User: Which surface of nitrogen regulatory protein P-II, from Alphaproteobacteria, does this nanobody cover?

Target: MTLPGTERTRVEILVDAPLVPQIVTLLGKHAIRGHTVMPTLSGEGEAGTWDDDLITSAQHKVTVLVVAEPGKADAFIEDIRPLLDSYGLIVMLSTINVLRPEKFA

Starting nanobody: QVQLVESGGGLVQAGGSLRLSCAASGRSFIIIAMGWFRQAPGKERDIVAAIEWKDGAAYYADSVKGRFTISRDNAKNTVYLQMNSLKPEDTAVYYCNAFFLNLSSGKLELSWGQGTQVTVSS

A model of the two together, with the target as the first chain:
């Protein structure tokens, strides 16, 4: 049984490393206080392949993980929607339940 | 941990040029990317340009393409922004940022400079 008020939006953003500060800036605009940046090892997309020389600054793409209150997440999504093509972002959304909802107000 | 020091701002006439510099210093870090953001009065901070540290791949805001050039000197841990054909709307505080691996913590981190004022007069 899910406790009331525990639903949050999980946003995962695959993004080029130099653009991470812009993503973080937009998160701050919407008072989304937490995020996690995860390196990637390698991948392939429409623009080709990328590889990472793990931990050594050869990382070209990272994943930014965000968990936020649904209203804040929606507002943030509207700000990044125009950037999807120009920044080459892949953005995935899911509805999740969190055990400590006060951390994601 | 990583400190960023901007220089090169100032007052310039429209059509003029400025070159900004930002040096990263500290211990136990590896730079992944550096960039320039700006904030005009009453506006939010927004990206100007960014550069991937190892291969030099550059990204530009549409408003500055063809006028500004970002470059880096890997040996000096320094990023540059050459600003040509400056317009009054380029007036802002320009902030350097770095996205880096902190070798002490193993974490990917961001650092921001204190900002340097650029003012473009008519």
């Amino acid at each position: 049984m899910t406790l009331p008020g525990t639903e949050r939006t999980r946003v995962e953003i695959l993004v080029d490393a130099p653009l991470v500060p812009q993503i973080v800036t937009l998160l701050g605009k919407h008072a989304i206080r937490g995020h996690t940046v995860m390196p990637t090892l390698s991948g392939e997309g429409e623009a080709g392949t990328w590889d990472d020389d793990l931990i050594t600054s050869a990382q070209h793409k990272v994943t930014v993980l965000v968990v936020a209150e649904p209203g804040k997440a929606d507002a943030f999504i509207e700000d990044i929607r125009p950037l999807l093509d120009s920044y080459g972002l892949i953005v995935m959304l899911s509805t999740i339940n969190v055990l400590r909802p006060e951390k994601f107000a | 941990q990583v400190q960023l020091v901007e220089s090169g701002g100032g007052l310039v006439q429209a059509g003029g040029s400025l070159r900004l510099s930002c040096a990263a210093s500290g211990r136990s870090f590896i730079i992944i990317a550096m960039g320039w953001f700006r904030q005009a009065p009453g506006k939010e901070r927004d990206i100007v340009a960014a550069i991937e540290w190892k291969d030099g791949a550059a990204y530009y805001a549409d408003s500055v393409k063809g006028r500004f050039t970002i470059s880096r000197d890997n040996a000096k841990n320094t990023v540059y922004l050459q600003m040509n054909s400056l317009k009054p709307e380029d007036t802002a505080v320009y902030y350097c940022n770095a996205f880096f691996l902190n070798l002490s913590s193993g974490k990917l981190e961001l650092s921001w400079g204190q900002g340097t004022q650029v003012t473009v007069s008519s």

Model: It covers a helical stretch of the target from A17 to K29, plus nearby D16, V37 and H60. Structures and outcomes here are computed rather than measured, with each effect resting on a prediction model's score for the interface. Numbering runs sequentially along each chain, without an antibody scheme.

User: What do the binder replacements I51→N, L101→V and L110→F do?

Model: I51 grazes target P18, L101 has no stable partner, and L110 rests on target P21 and V24. The mutant underperforms in silico, so the starting design remains the running best. No reliable pose emerges to explain why.

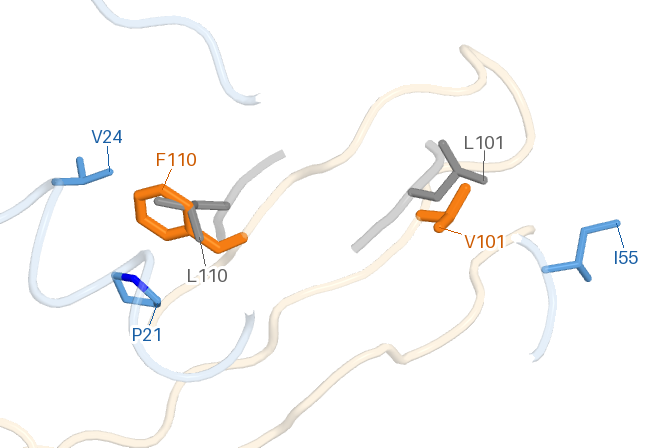
L110→F and L101→V near target P21, V24 and I55, with old side chains gray, new ones orange and target residues blue. The close-ups each come from a single predicted structure, whose polar contacts are dashed; some don't hold up in repeat predictions, and the text doesn't count them.

User: What about I30→R, I32→Y and F99→L?

Model: In CDR1, I30 makes no lasting contact and I32 brushes target A17, while F99 in CDR3 meets target A17, V20 and V37. This mutant is superior by the score and becomes the running best. Y32 lies against target A17 and V62, L99 keeps target A17 and V20, and R30 stays free. Binder L108 gains target M38 and P39. The tyrosine ring may fill a hydrophobic gap, though no replacement is isolated.

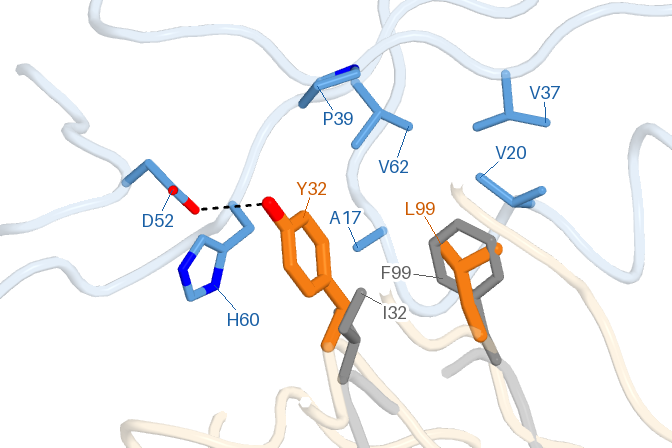
F99→L and I32→Y beside target A17, V20, V37 and V62.

User: And D55→L, L108→E and L110→I?

Model: D55 in CDR2 touches target A58. In CDR3, L108 covers target V37, M38, P39 and V62, and L110 meets target P21 and V24. The mutant is inferior by the score and is dropped. L55 moves to target S57 and I110 keeps both partners, but E108 only skims target V37. A charge probably suits that nonpolar patch poorly.

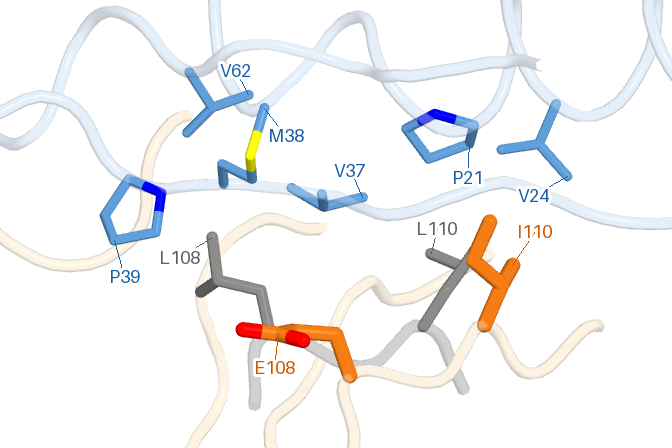
L108→E and L110→I with target P21, V24, V37 and M38.

User: How do R30→V, Y32→I and E52→T fare?

Model: R30 is free, Y32 contacts target A17 and V62, and E52 in CDR2 contacts target P18 and H60. The combination is predicted to be damaging. V30 stays free, while I32 and T52 hardly reach the target, suggesting that these smaller, branched side chains leave gaps.

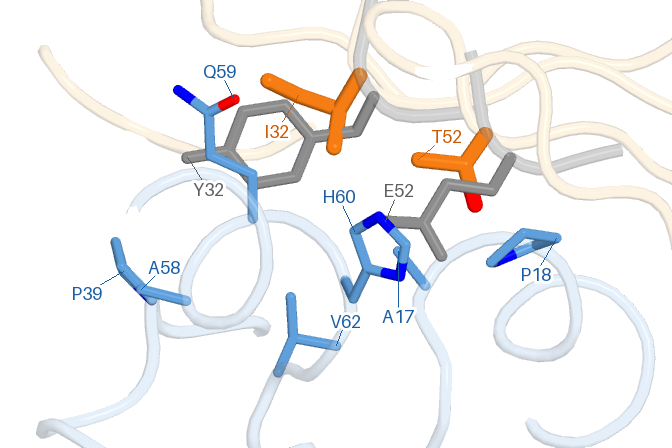
E52→T and Y32→I near target A17, P18, H60 and V62.

User: What happens with Y32→V, N97→L and L99→V?

Model: Y32 sits on target A17 and V62, N97 on target P21, and L99 on target A17 and V20. The mutant underperforms badly in silico. It cannot be placed with confidence, perhaps because both side chains flanking target A17 shrink.

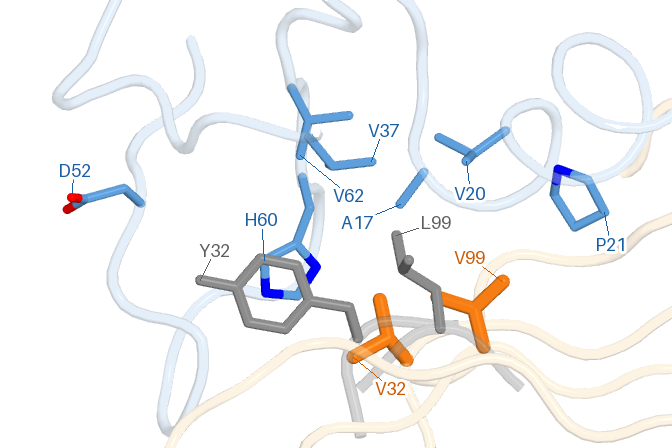
Y32→V and L99→V around target A17, V20 and V62.

User: And Y32→W, E52→Q and D55→G?

Model: Y32 meets target A17 and V62, E52 target P18 and H60, and D55 target A58. The set is predicted to be tolerated, ranking about level, and is not kept. W32 contacts target P39, D52, H60 and V62, and Q52 hydrogen-bonds to the target's H60 backbone. G55 loses contact and binder L108 covers less, so gains and losses may cancel.

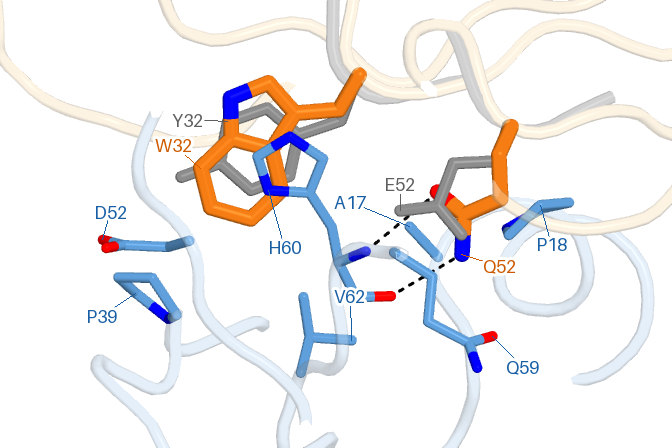
Y32→W and E52→Q with target P18, P39, H60 and V62.

User: What about Y32→L with L99→I?

Model: Both old residues touch target A17, with Y32 also on target V62 and L99 on target V20. The pair is inferior by the score. L32 merely grazes target H60, and I99 shifts to target V20 and P21. Uncovering target A17 is a plausible cost.

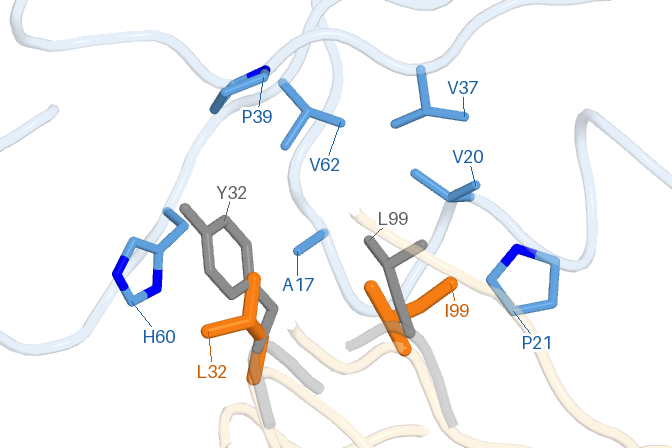
L99→I and Y32→L beside target A17, V20, P21 and H60.

User: How about Y32→L, I51→F and L108→W?

Model: Y32 contacts target A17 and V62, I51 brushes target P18, and L108 covers the patch around target M38. The mutant is predicted to be severely damaging. No dependable pose results, so crowding by the new rings is only a guess.

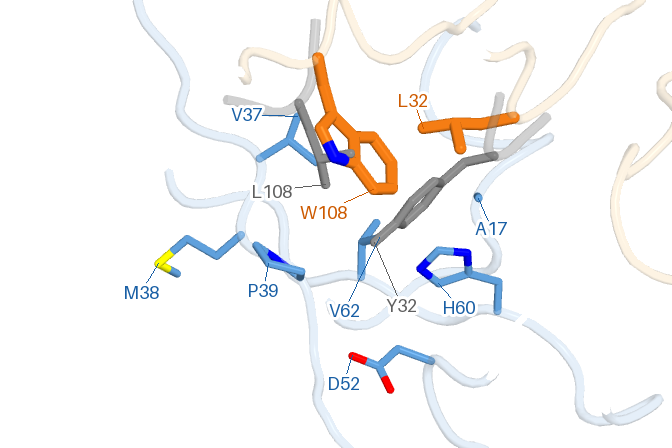
L108→W and Y32→L near target V37, M38, P39 and V62.

User: What do A33→L and L99→F do?

Model: A33 in CDR1 lies against target A17 and P18, and L99 against target A17 and V20. The mutant is far inferior by the score, with no trustworthy pose. The starting design accommodates F99, so extra bulk at binder position 33 is the likelier problem.

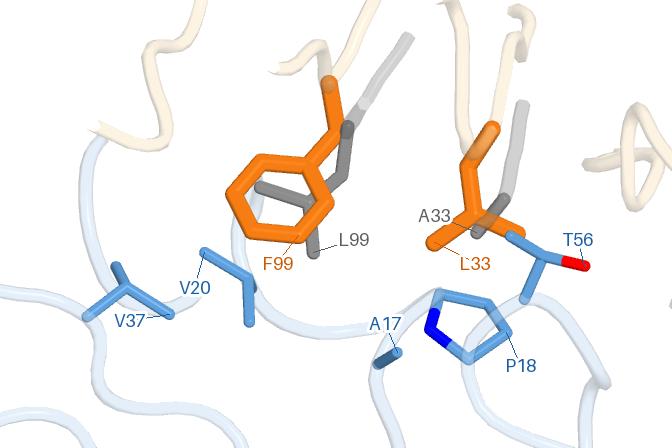
L99→F and A33→L with target A17, P18 and V20.

User: And N97→D with L110→F?

Model: Both old CDR3 residues touch target P21, and L110 also reaches target V24. This mutant underperforms heavily in silico. Its placement is uncertain, but a charge or a rigid ring might fit this nonpolar helix face poorly.

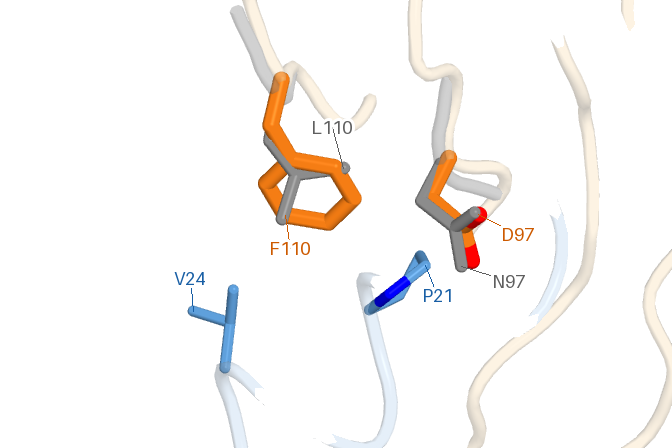
L110→F and N97→D beside target P21 and V24.

User: What about E52→D and D55→S?

Model: E52 rests on target P18 and H60, and D55 on target A58. The pair is predicted to be advantageous and joins the running best. Binder D52 hydrogen-bonds to both the backbone and side chain of target H60, while S55 meets target Q59. Binder R30, Y32 and K54 gain hydrogen bonds to target D52, H60 and D51, respectively. Shorter side chains and one less negative charge may let CDR2 settle against this acidic stretch.

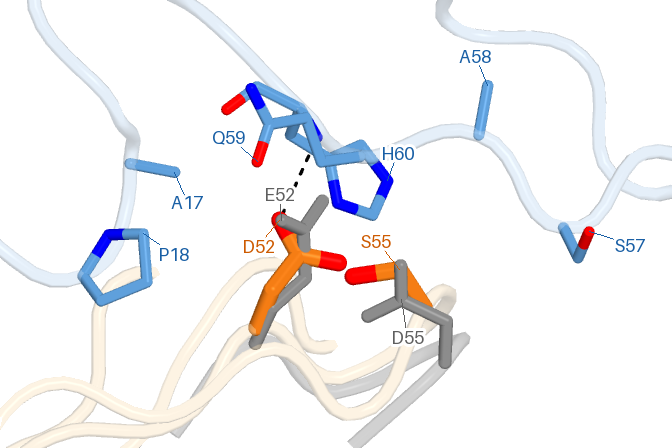
E52→D and D55→S near target P18, A58, Q59 and H60.

User: How do R30→K, K54→M and L108→Q fare?

Model: R30 forms a salt bridge with target D52. K54 forms one with target D51 and hydrogen-bonds along the adjoining loop, while L108 covers target V37, M38 and P39. The mutant is far inferior by the score. Both bridges vanish, K30 keeps only target L54, M54 keeps only target H60, and Q108 skims its patch. Lost charge pairing and poorer hydrophobic packing probably both contribute.

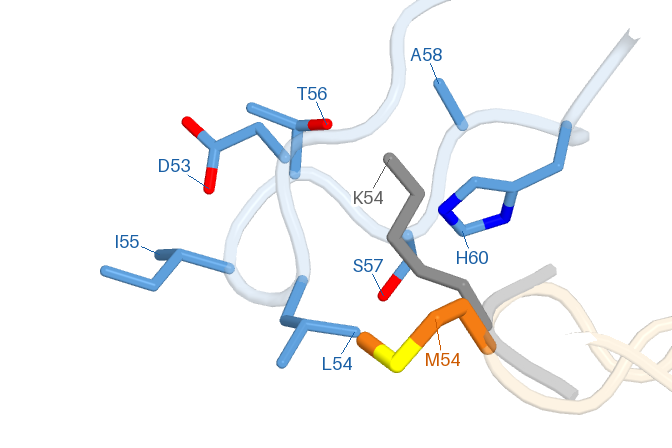
K54→M with target D53, T56, A58 and H60.

User: And Y32→R, K54→N and N97→I?

Model: Y32 spans target A17, P39, H60 and V62 and hydrogen-bonds to target D52. K54 pairs with target D51, and N97 touches target P21. The set is predicted to be strongly damaging. R32 gains a salt bridge to target D52 but abandons the nonpolar partners. N54 touches the loop without a bridge, and I97 stays on target P21. The new charge pair apparently cannot offset the losses.

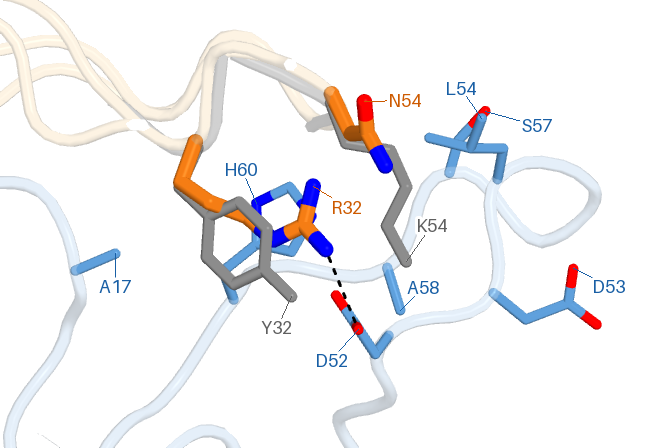
K54→N and Y32→R beside target D52, L54, S57 and H60.

User: What happens with S55→H, A57→S and Y59→L?

Model: In CDR2, S55 touches target Q59 and A57 grazes it. Y59 hydrogen-bonds to target D16 and Q59 and lies over target P18 and L19. The mutant underperforms sharply in silico. H55 brushes target H60, S57 has no stable contact, and L59 meets only target Y87. Losing the tyrosine's ring and hydroxyl may explain much of this.

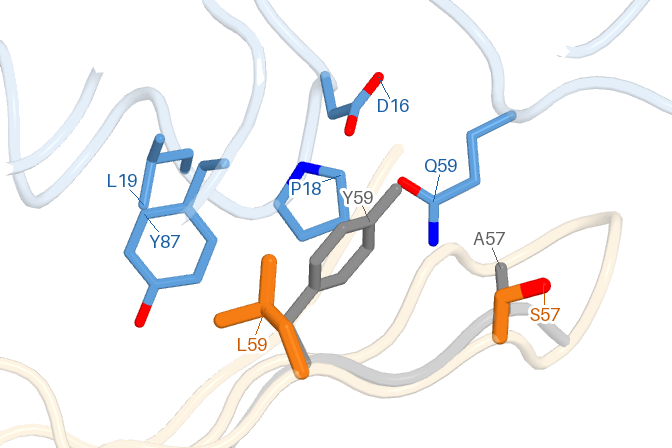
Y59→L and A57→S near target D16, L19, Q59 and Y87.

User: What about I51→T, A57→K and K107→Q?

Model: I51 grazes target P18, A57 grazes target Q59, and K107 in CDR3 has no regular partner. This mutant outperforms the running best in silico and replaces it. T51 still only brushes target P18, K57 skims target D16 and Q59, and Q107 is free. These contacts do not explain the gain.

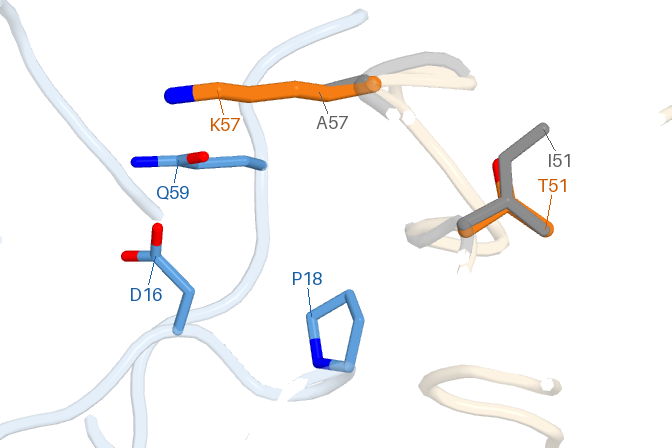
A57→K and I51→T with target D16, P18 and Q59.

User: And the binder's D52→T, S55→D and Y59→T?

Model: Binder D52 hydrogen-bonds to target H60, S55 touches target Q59, and Y59 bonds to target D16 and Q59. The mutant is much inferior by the score, and its pose shifts. T52 touches target H60 without bonding, D55 bonds to it instead, and T59 scarcely reaches target L19. The original hydrogen bonds probably help orient the binder.

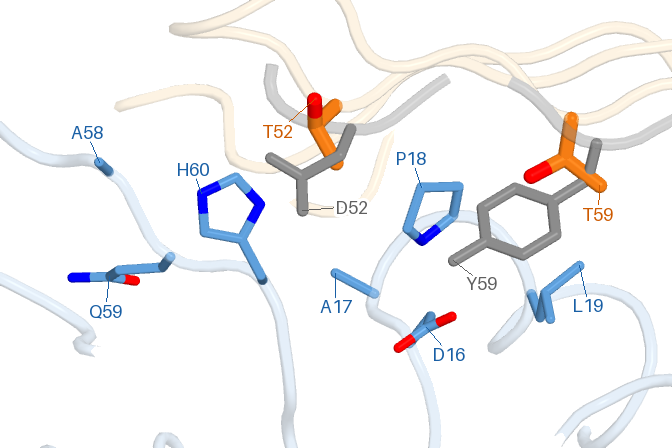
D52→T and Y59→T beside target D16, P18, Q59 and H60.

User: How about A33→V, L99→I and L108→M?

Model: A33 contacts target A17 and P18, L99 target A17 and V20, and L108 the patch around target M38. The combination is predicted to be highly damaging, and no credible pose appears. An earlier mutant with I99 keeps its pose, whereas both that enlarge A33 lose theirs, hinting at little room there.

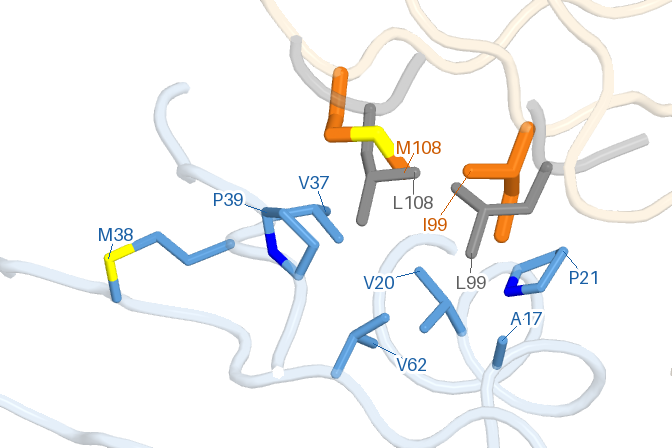
L99→I and L108→M near target A17, V20, M38 and P39.

User: What do R30→L, L99→Y and L110→Y do?

Model: R30 pairs with target D52 and touches target L54. L99 meets target A17 and V20, and L110 target P21 and V24. The mutant underperforms greatly in silico. L30 loses contact, Y99 retains only target A17, and Y110 bonds to that residue's backbone while leaving target V24. Binder Y32 loses target A17, P39 and D52, suggesting that the added rings or the missing salt bridge unsettle CDR1.

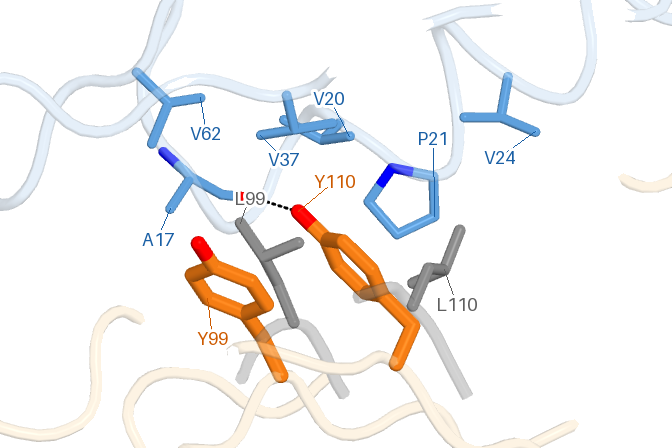
L110→Y and L99→Y with target A17, V20, P21 and V24.

User: Which design is best overall?

Model: It carries I30→R, I32→Y, I51→T, E52→D, D55→S, A57→K, F99→L and K107→Q. It is far superior to the start by the score, with a confidently predicted interface.

Final nanobody: QVQLVESGGGLVQAGGSLRLSCAASGRSFRIYAMGWFRQAPGKERDIVAATDWKSGKAYYADSVKGRFTISRDNAKNTVYLQMNSLKPEDTAVYYCNALFLNLSSGQLELSWGQGTQVTVSS

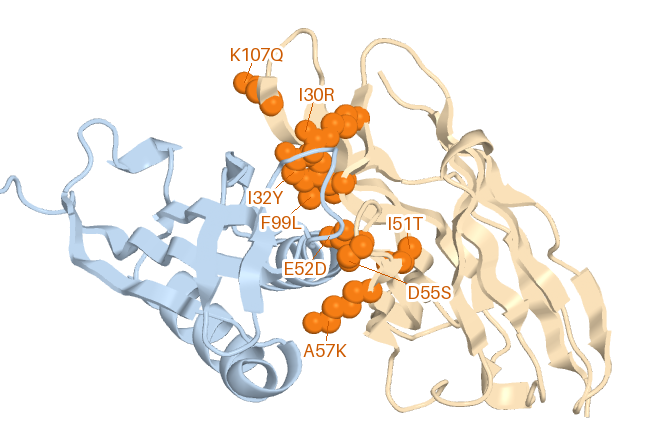
The final complex, with the target pale blue, the binder pale orange and side chains that differ from the start as orange spheres.

User: What does this target want from a binder?

Model: Since replacements come in groups, single-position preferences are inferences. Against the target's helix, the predictions favor a small residue at binder position 33 and leucines at 99 and 110, with N97 and framework F37 and W112 around target P21. Across the neighboring nonpolar patch, they favor leucine at binder position 108 and an aromatic ring at 32.

The polar edge appears to call for matched partners: binder R30 and K54 for target D52 and D51, binder D52 for target H60, and binder Y59 for target D16 and Q59, with a small neutral residue at binder position 55. The predictions disfavor mutants that enlarge binder A33, put rings at 110 or polar groups at 108, remove the rings at 32 or 59, or give up the positive charge at 54.